User: How can a nanobody hold on to a site that mixes greasy side chains, which favor burial, with arginines and exposed backbone, which need polar partners? The target is the nucleoside diphosphate kinase regulator from Oxalobacteraceae.

Target sequence: MKPEIFVLASDAERLENIADRLPASAVDCKNALLDELARADIVEADQLPARVVTMNSSVRFEVSEPREEFCLTLVYPADLNTAPNQISVLTPMGTALLGMAEGNTIEWPRRDGQAVQVRVLEVLSQWNGQACLRAAQ

Starting nanobody: EVQLVESGGGLVQPGGSLRLSCAASGRLVSNLYVGWFRQAPGQEREFVALIPGVPADKDYSDSAKGRFTISRDNAKNTVYLQMNSLKPEDTGVYFCAARPEEGDEFQYWGQGTQVTVSS

Computed backbone of the complex, before any changes:
């Protein structure tokens, strides 16, 4: 059972437009993103719960087995650049993290058929990636 | 848009080691599936190793497992293939290839780097 997710209305509108313009070679990506938006609570900024992953949030999360921690900033594809610690919302992990709250866990399929757990540890309100430097140390 | 440049190939004796590098530009390697493929003369190109973006759920061919290690340096936007315990049958041209994680086919390819294992 997947946790509920929350998405800002402005982000949802922009993400739907991006998904609609994806090429046929990205149909799995398109479907995954639209499915997440369809199940999300679409809210205005004053209704968004605290510590929810939004576009441009930095998020610290862990993957089980083997246990590994990451800190990445969730960005729109147009904003992706060569700065470290960015992840596009169009990647499978970026789509999965969108709208998750701190403490939420999802299952993630591995290539060998085993599932691992992905847990959101901390949502950081930074737009330039500096939050991830502090989290890493 | 994505460009891949391999380096680190060369001549090595059996049992030796080499480290291949694949420097990427145009997109972060943390947002790509990056793989190494190789082709010996008269043979079809074959898969060697793969590193996805996040999580880095690495994959290896049977012939590479236990001897080769794929890794990634996000700061240098570079993927590496550490090849240990090299055998003559590892001889070939090694290609770095990438696909976006939102796509489903390897569409970006490097020029290749020659690896020769002989006494």
């Amino acid at each position: 059972m997947k946790p509920e997710i929350f998405v800002l209305a402005s982000d949802a509108e922009r993400l739907e437009n991006i998904a609609d313009r994806l090429p046929a070679s990205a149909v799995d990506c398109k479907n995954a993103l639209l499915d997440e938006l369809a199940r999300a609570d679409i809210v205005e900024a004053d209704q968004l719960p605290a510590r929810v992953v939004t576009m441009n949030s930095s998020v610290r999360f862990e993957v089980s087995e083997p246990r590994e921690e990451f800190c990445l900033t969730l960005v729109y594809p147009a904003d992706l650049n060569t700065a470290p610690n960015q992840i596009s919302v169009l990647t499978p992990m970026g789509t999965a993290l969108l709208g998750m709250a701190e403490g939420n866990t999802i299952e993630w399929p591995r290539r060998d058929g085993q599932a691992v757990q992905v847990r959101v540890l901390e949502v950081l309100s930074q737009w330039n990636g500096q939050a991830c430097l502090r989290a890493a140390q | 848009e994505v460009q891949l440049v391999e380096s680190g190939g060369g001549l090595v004796q059996p049992g030796g080691s080499l480290r291949l590098s694949c420097a990427a530009s145009g997109r972060l390697v943390s947002n790509l599936y990056v793989g190494w493929f190789r082709q010996a003369p008269g043979q079809e190109r074959e898969f060697v190793a793969l590193i996805p973006g996040v999580p880095a759920d690495k994959d290896y061919s049977d012939s590479a497992k236990g001897r080769f290690t794929i890794s990634r340096d996000n700061a240098k936007n570079t993927v590496y293939l550490q090849m240990n315990s090299l055998k003559p049958e590892d001889t070939g041209v090694y290609f770095c290839a990438a696909r976006p994680e939102e796509g489903d086919e390897f569409q970006y390819w490097g020029q290749g780097t020659q690896v020769t294992v002989s006494s």

Advisor: It has to cover the nonpolar surface while replacing the hydrogen bonds that polar groups lose as water leaves. All structures and outcomes here are computed predictions, not laboratory measurements. Each variant is compared with the baseline, the best design so far, and numbering is sequential along each chain rather than by an antibody scheme.

User: What comes of changing the binder's L to I at position 28 and L to W at position 50?

Advisor: This variant comes out behind in the prediction. It moves a side-chain branch nearer the backbone in CDR1 and adds a large ring in CDR2. Neither it nor the start docks convincingly, so contacts cannot explain the loss.

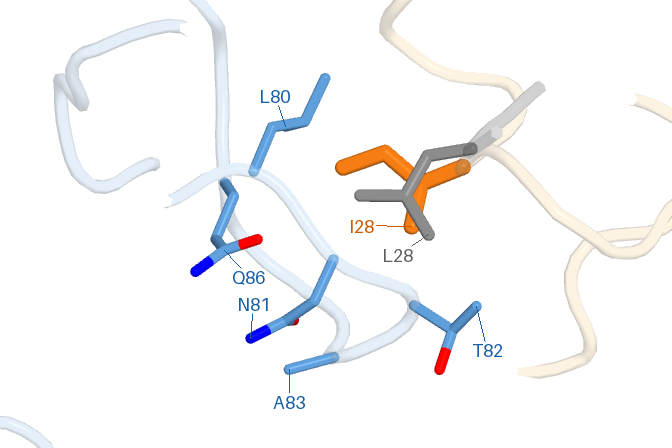
L to I at position 28 is shown near target L80, T82 and Q86, with the old side chain gray, the new one orange and target residues blue. The close-ups each come from a single predicted structure, whose polar contacts are dashed; only those that persist from model to model count as bonds in the text.

User: And D to S at position 57 with D to E at position 104?

Advisor: The pair comes out behind the start. CDR2 loses a negative charge and an acidic side chain in CDR3 lengthens, but there is still no reliable placement to interpret.

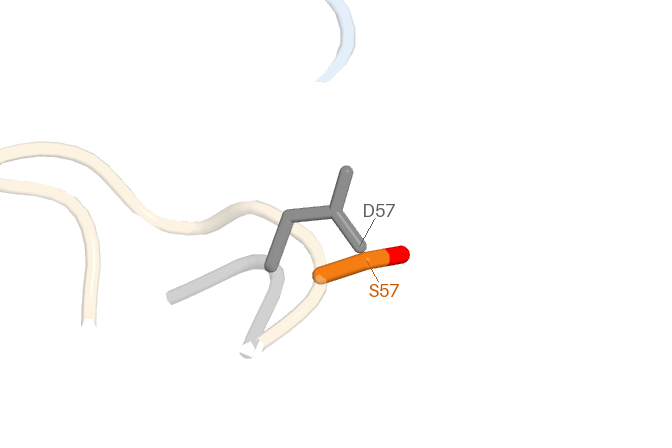
An overlay shows D to S at position 57, with no target residue close enough to draw.

User: What about Y to G at position 33 and D to A at position 59?

Advisor: The prediction puts this one behind as well. Both side chains shrink, removing a ring from CDR1 and a charge from CDR2, and the binding geometry remains uncertain.

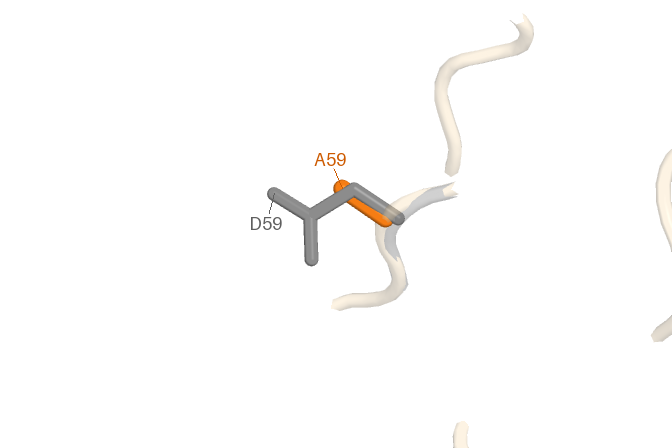
D to A at position 59 appears in an overlay, without nearby target residues.

User: How do R to F at position 27 and D to G at position 104 fare?

Advisor: They come out behind, so the start remains the baseline. Two charged residues give way to an aromatic ring and a flexible glycine, with no trustworthy contacts to say which matters.

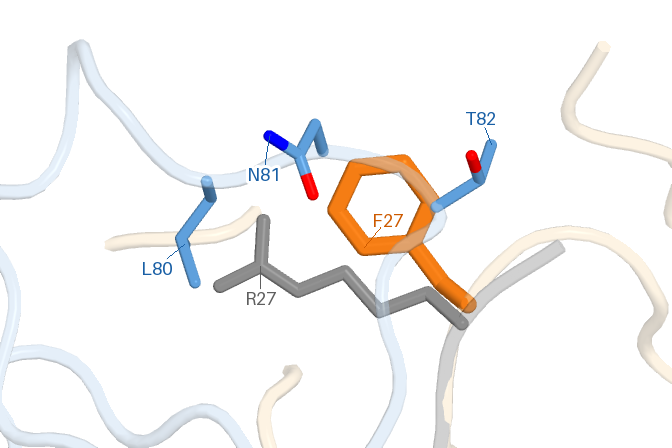
An overlay shows R to F at position 27 beside target L80, N81 and T82.

User: What follows from S to N at position 30 and P to S at position 52?

Advisor: This variant comes out far ahead in the prediction and becomes the baseline. The nanobody now has a credible placement, in which its N30 grazes target L72 and Q86 while S52 has no consistent partner. Asparagine offers a longer polar reach, and removing proline may let CDR2 settle differently, but neither change can be credited alone.

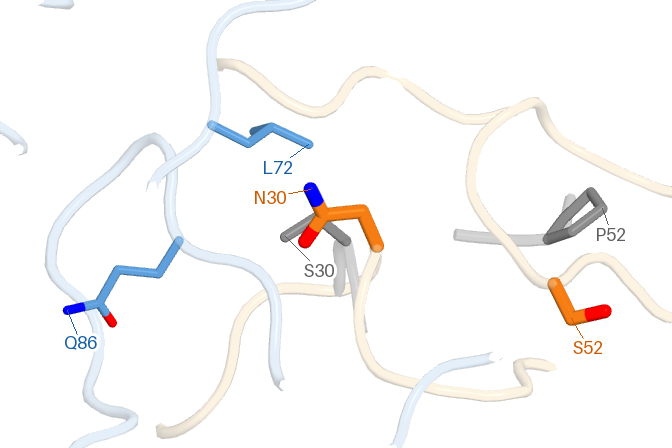
S to N at position 30 and P to S at position 52 are shown with target L72 and Q86.

User: What about G to R at position 26 with E to P at position 102?

Advisor: It comes out far behind. In the baseline, binder G26 brushes target T82 and binder E102 rests against target C29 and L90, whereas the variant has no dependable placement. Arginine may crowd CDR1, or proline may bend CDR3 away from its partners.

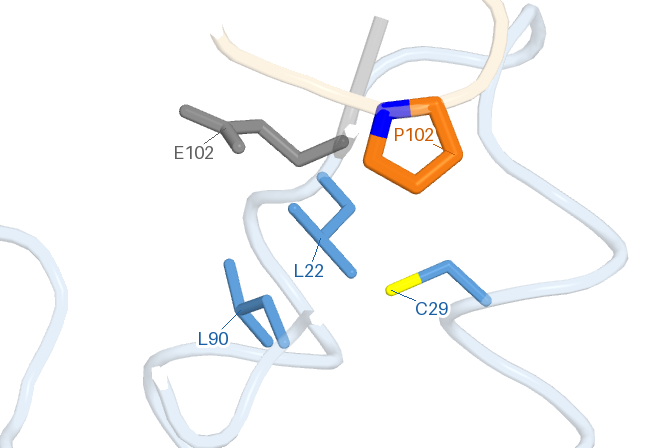
E to P at position 102 is shown with target L22, C29 and L90.

User: And Y to A at position 33 with P to R at position 100?

Advisor: These come out ahead in the prediction, and both are kept. Neither position touches the target consistently, before or after, but the backbone of binder A56 gains a hydrogen bond to target R110. The benefit looks indirect, perhaps from loops adjusting once a bulky ring and a rigid proline are gone.

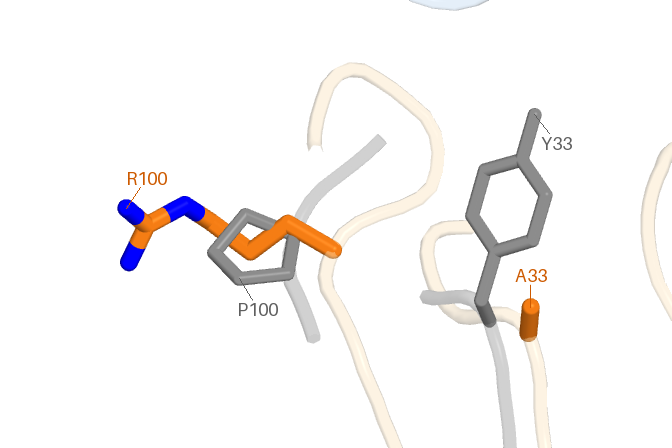
Y to A at position 33 and P to R at position 100 appear with no target residue in drawing range.

User: How about L to S at position 28 and P to F at position 55?

Advisor: The variant falls far behind the baseline. Binder L28 lies against target T82 and Q86, while serine only skims that loop. Binder P55 fits against target V63, F70 and W108; phenylalanine keeps V63 but trades the aromatic partners for M93, R110 and V116.

Hydrogen bonds form from the binder's F55 backbone to target R110 and from binder N30 to the target's P84 backbone. However, binder A56 loses its bond to target R110, and binder D59 leaves target R111. The larger ring may displace CDR2, though the serine could share the blame.

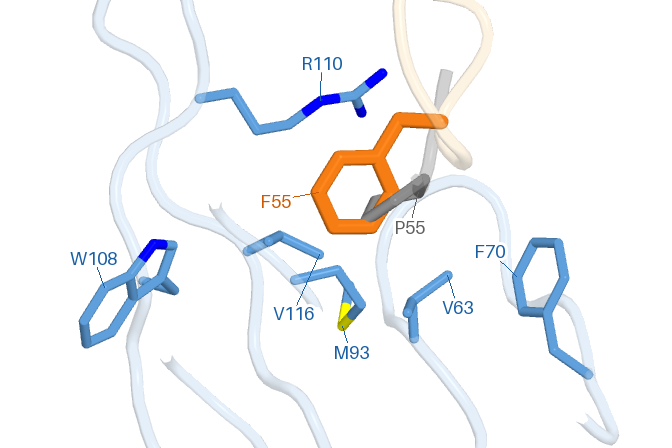
P to F at position 55 is shown among target V63, F70, M93, W108, R110 and V116.

User: What do A to P at position 56 and K to T at position 58 do?

Advisor: They come out ahead and join the baseline. Binder position 56 exchanges its backbone bond to target R110 for packing against target F70, while position 58 still only grazes target R111. Binder S52 and the D57 backbone gain hydrogen bonds to that arginine. Proline may steady the loop, and removing lysine may ease repulsion near the target's positive charges.

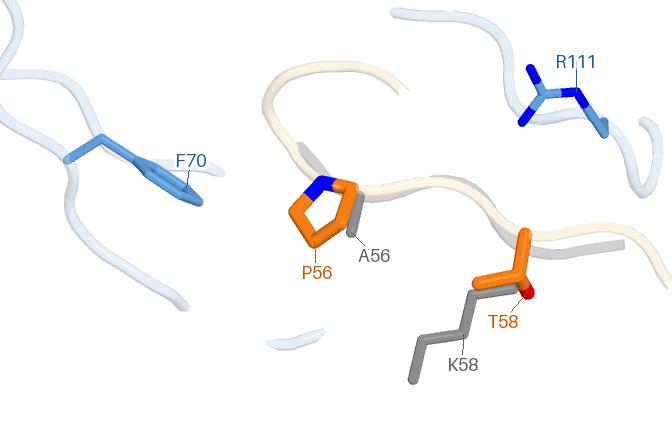
A to P at position 56 and K to T at position 58 are shown with target F70 and R111.

User: What about N to R at position 31 with P to Q at position 56?

Advisor: The prediction leaves this variant far behind, without a reliable docked structure. In the baseline, binder N31 sits against target L80 and hydrogen bonds to the backbone of target Q86 and S88. Arginine is probably too long to reproduce that geometry, and glutamine may also forfeit the proline's fit against target F70.

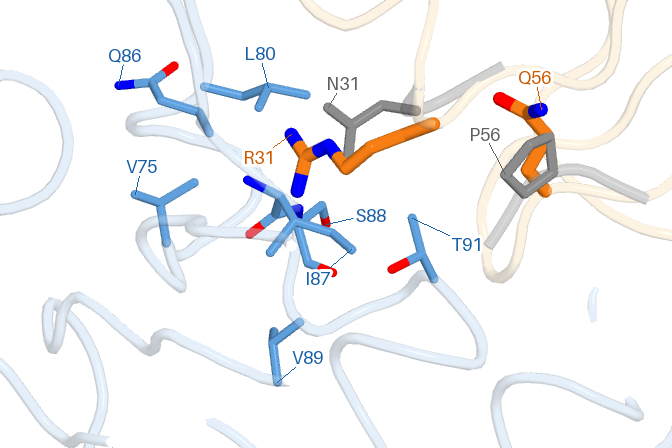
An overlay shows N to R at position 31 and P to Q at position 56 with target L80, Q86, I87 and S88.

User: And L to T at position 28 with N to V at position 30?

Advisor: This comes out about level, so the baseline stays. Binder position 28 shifts its packing from target P84 and Q86 to T82. Valine cannot make the side-chain hydrogen bond that binder N30 now offers the target's Q86 backbone, but binder D104 gains a backbone-to-backbone bond with target S25. The losses and gains may cancel.

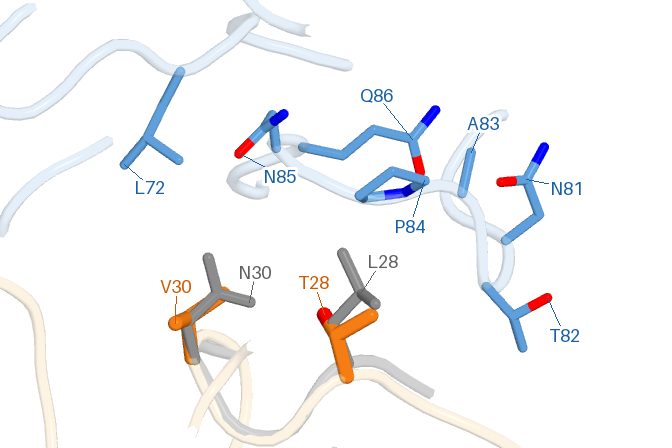
L to T at position 28 and N to V at position 30 are shown near target L72, T82, P84 and Q86.

User: How do L to M at position 50 and E to G at position 102 compare?

Advisor: They come out far behind in the prediction. Binder position 50 hardly reaches target R111 with either side chain. At binder position 102, glycine gives up the packing against target C29 and L90, leaving only glancing contact with S25, A26 and C29. That loss is the likelier cause, since glutamate's carbon stem can cover nonpolar surface despite its charged tip.

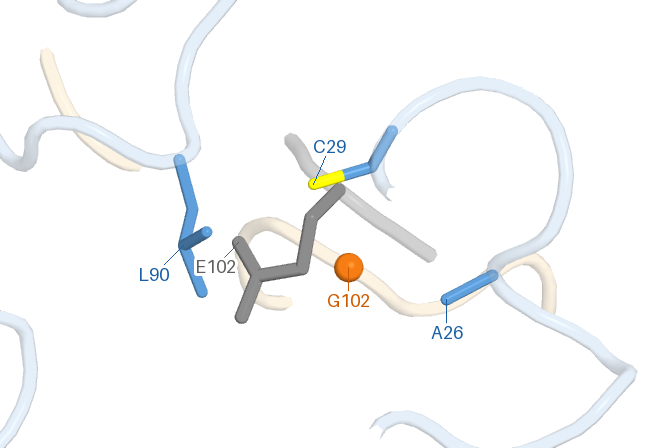
E to G at position 102 is shown beside target A26, C29 and L90.

User: What happens with E to H at position 101 and E to M at position 102?

Advisor: This pair also lands far behind. Binder position 101 moves from target T91 and P92 to A26, and binder M102 finds no lasting partner. Binder D104 gains a hydrogen bond to target S25, but the binder's D57 backbone loses its bond to target R111. A greasier side chain is apparently not enough here; the glutamates may also help position CDR3.

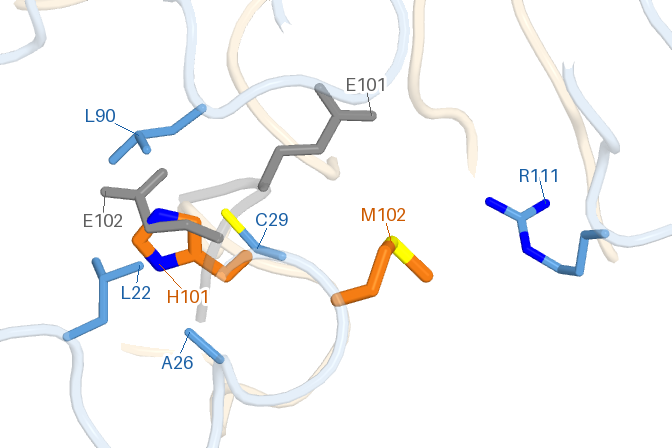
An overlay shows E to H at position 101 and E to M at position 102 with target A26, C29, L90 and R111.

User: And R to V at position 27 with N to T at position 31?

Advisor: The variant comes out far behind, and its placement becomes uncertain. Binder R27 and N31 both lean on target L80 in the baseline. Valine may be too short to keep that contact, and threonine lacks the amide that bonds to the target backbone.

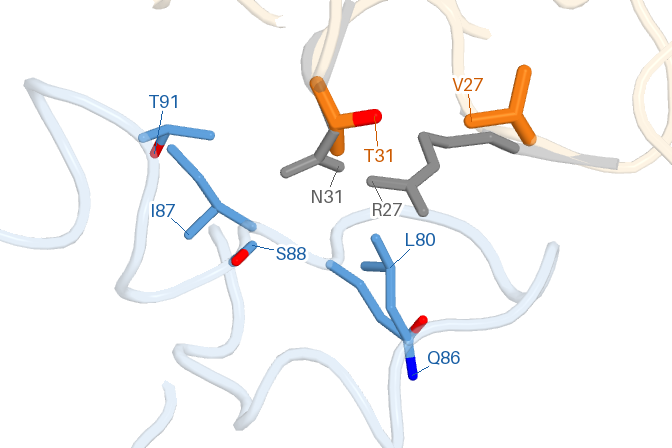
An overlay shows R to V at position 27 and N to T at position 31 with target L80, Q86 and S88.

User: What about G to S at position 26 with N to R at position 31?

Advisor: In the prediction, it comes out far behind. Binder S26 loses a faint contact with target T82, while binder R31 merely brushes target L72, P84 and Q86, without asparagine's bonds to the backbone. Binder R27 slides from target L80 to P84, and binder L28 and E101 lose target Q86 and P92, respectively. Every variant replacing N31 suffers badly, which suggests an anchoring role, although each carries a second change.

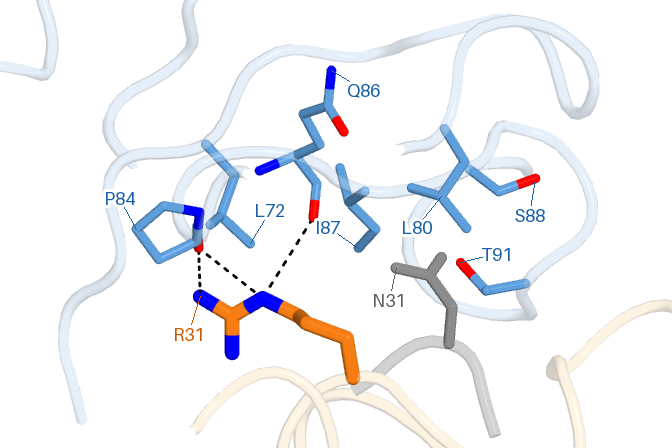
N to R at position 31 is shown among target L72, L80, P84, Q86 and S88.

User: Which design is best overall?

Advisor: It is the baseline carrying S to N at position 30, Y to A at 33, P to S at 52, A to P at 56, K to T at 58 and P to R at 100. It comes out far ahead of the start, with a confidently predicted interface.

Final sequence: EVQLVESGGGLVQPGGSLRLSCAASGRLVNNLAVGWFRQAPGQEREFVALISGVPPDTDYSDSAKGRFTISRDNAKNTVYLQMNSLKPEDTGVYFCAARREEGDEFQYWGQGTQVTVSS

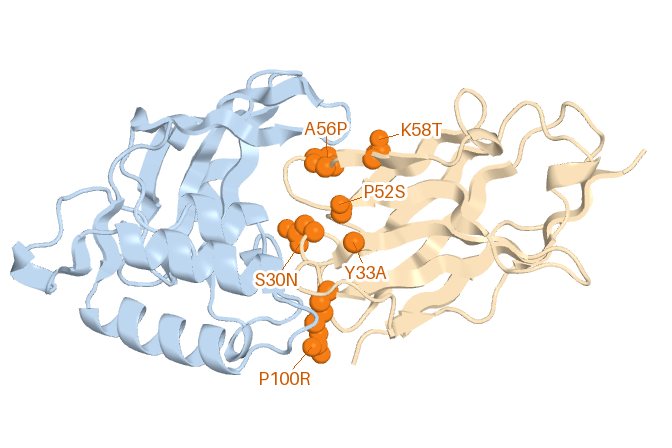
The whole complex shows the target in pale blue and the binder in pale orange, with side chains that differ from the start as orange spheres.

User: What does this target want from a binder?

Advisor: In CDR1, the predictions favor a short amide at position 31 to bond with the backbone of target Q86 and S88, alongside R27 on target L80. Binder positions 28 and 30 allow some latitude, accepting threonine and valine together.

In CDR2, they favor compact nonpolar residues, V54, P55 and P56, on the hydrophobic patch around target F70. Binder S52, D57 and D59 surround target R111, with D57 forming a salt bridge, although binder R99 leaves a like charge nearby. In CDR3, they favor E101 against target T91 and P92, E102 against target C29 and L90, and D104 against target S25.

Because the changes come in pairs, individual effects remain inferences. Still, the predictions argue against replacing binder N31, putting a bulky ring at position 55, or giving up the glutamate at position 102.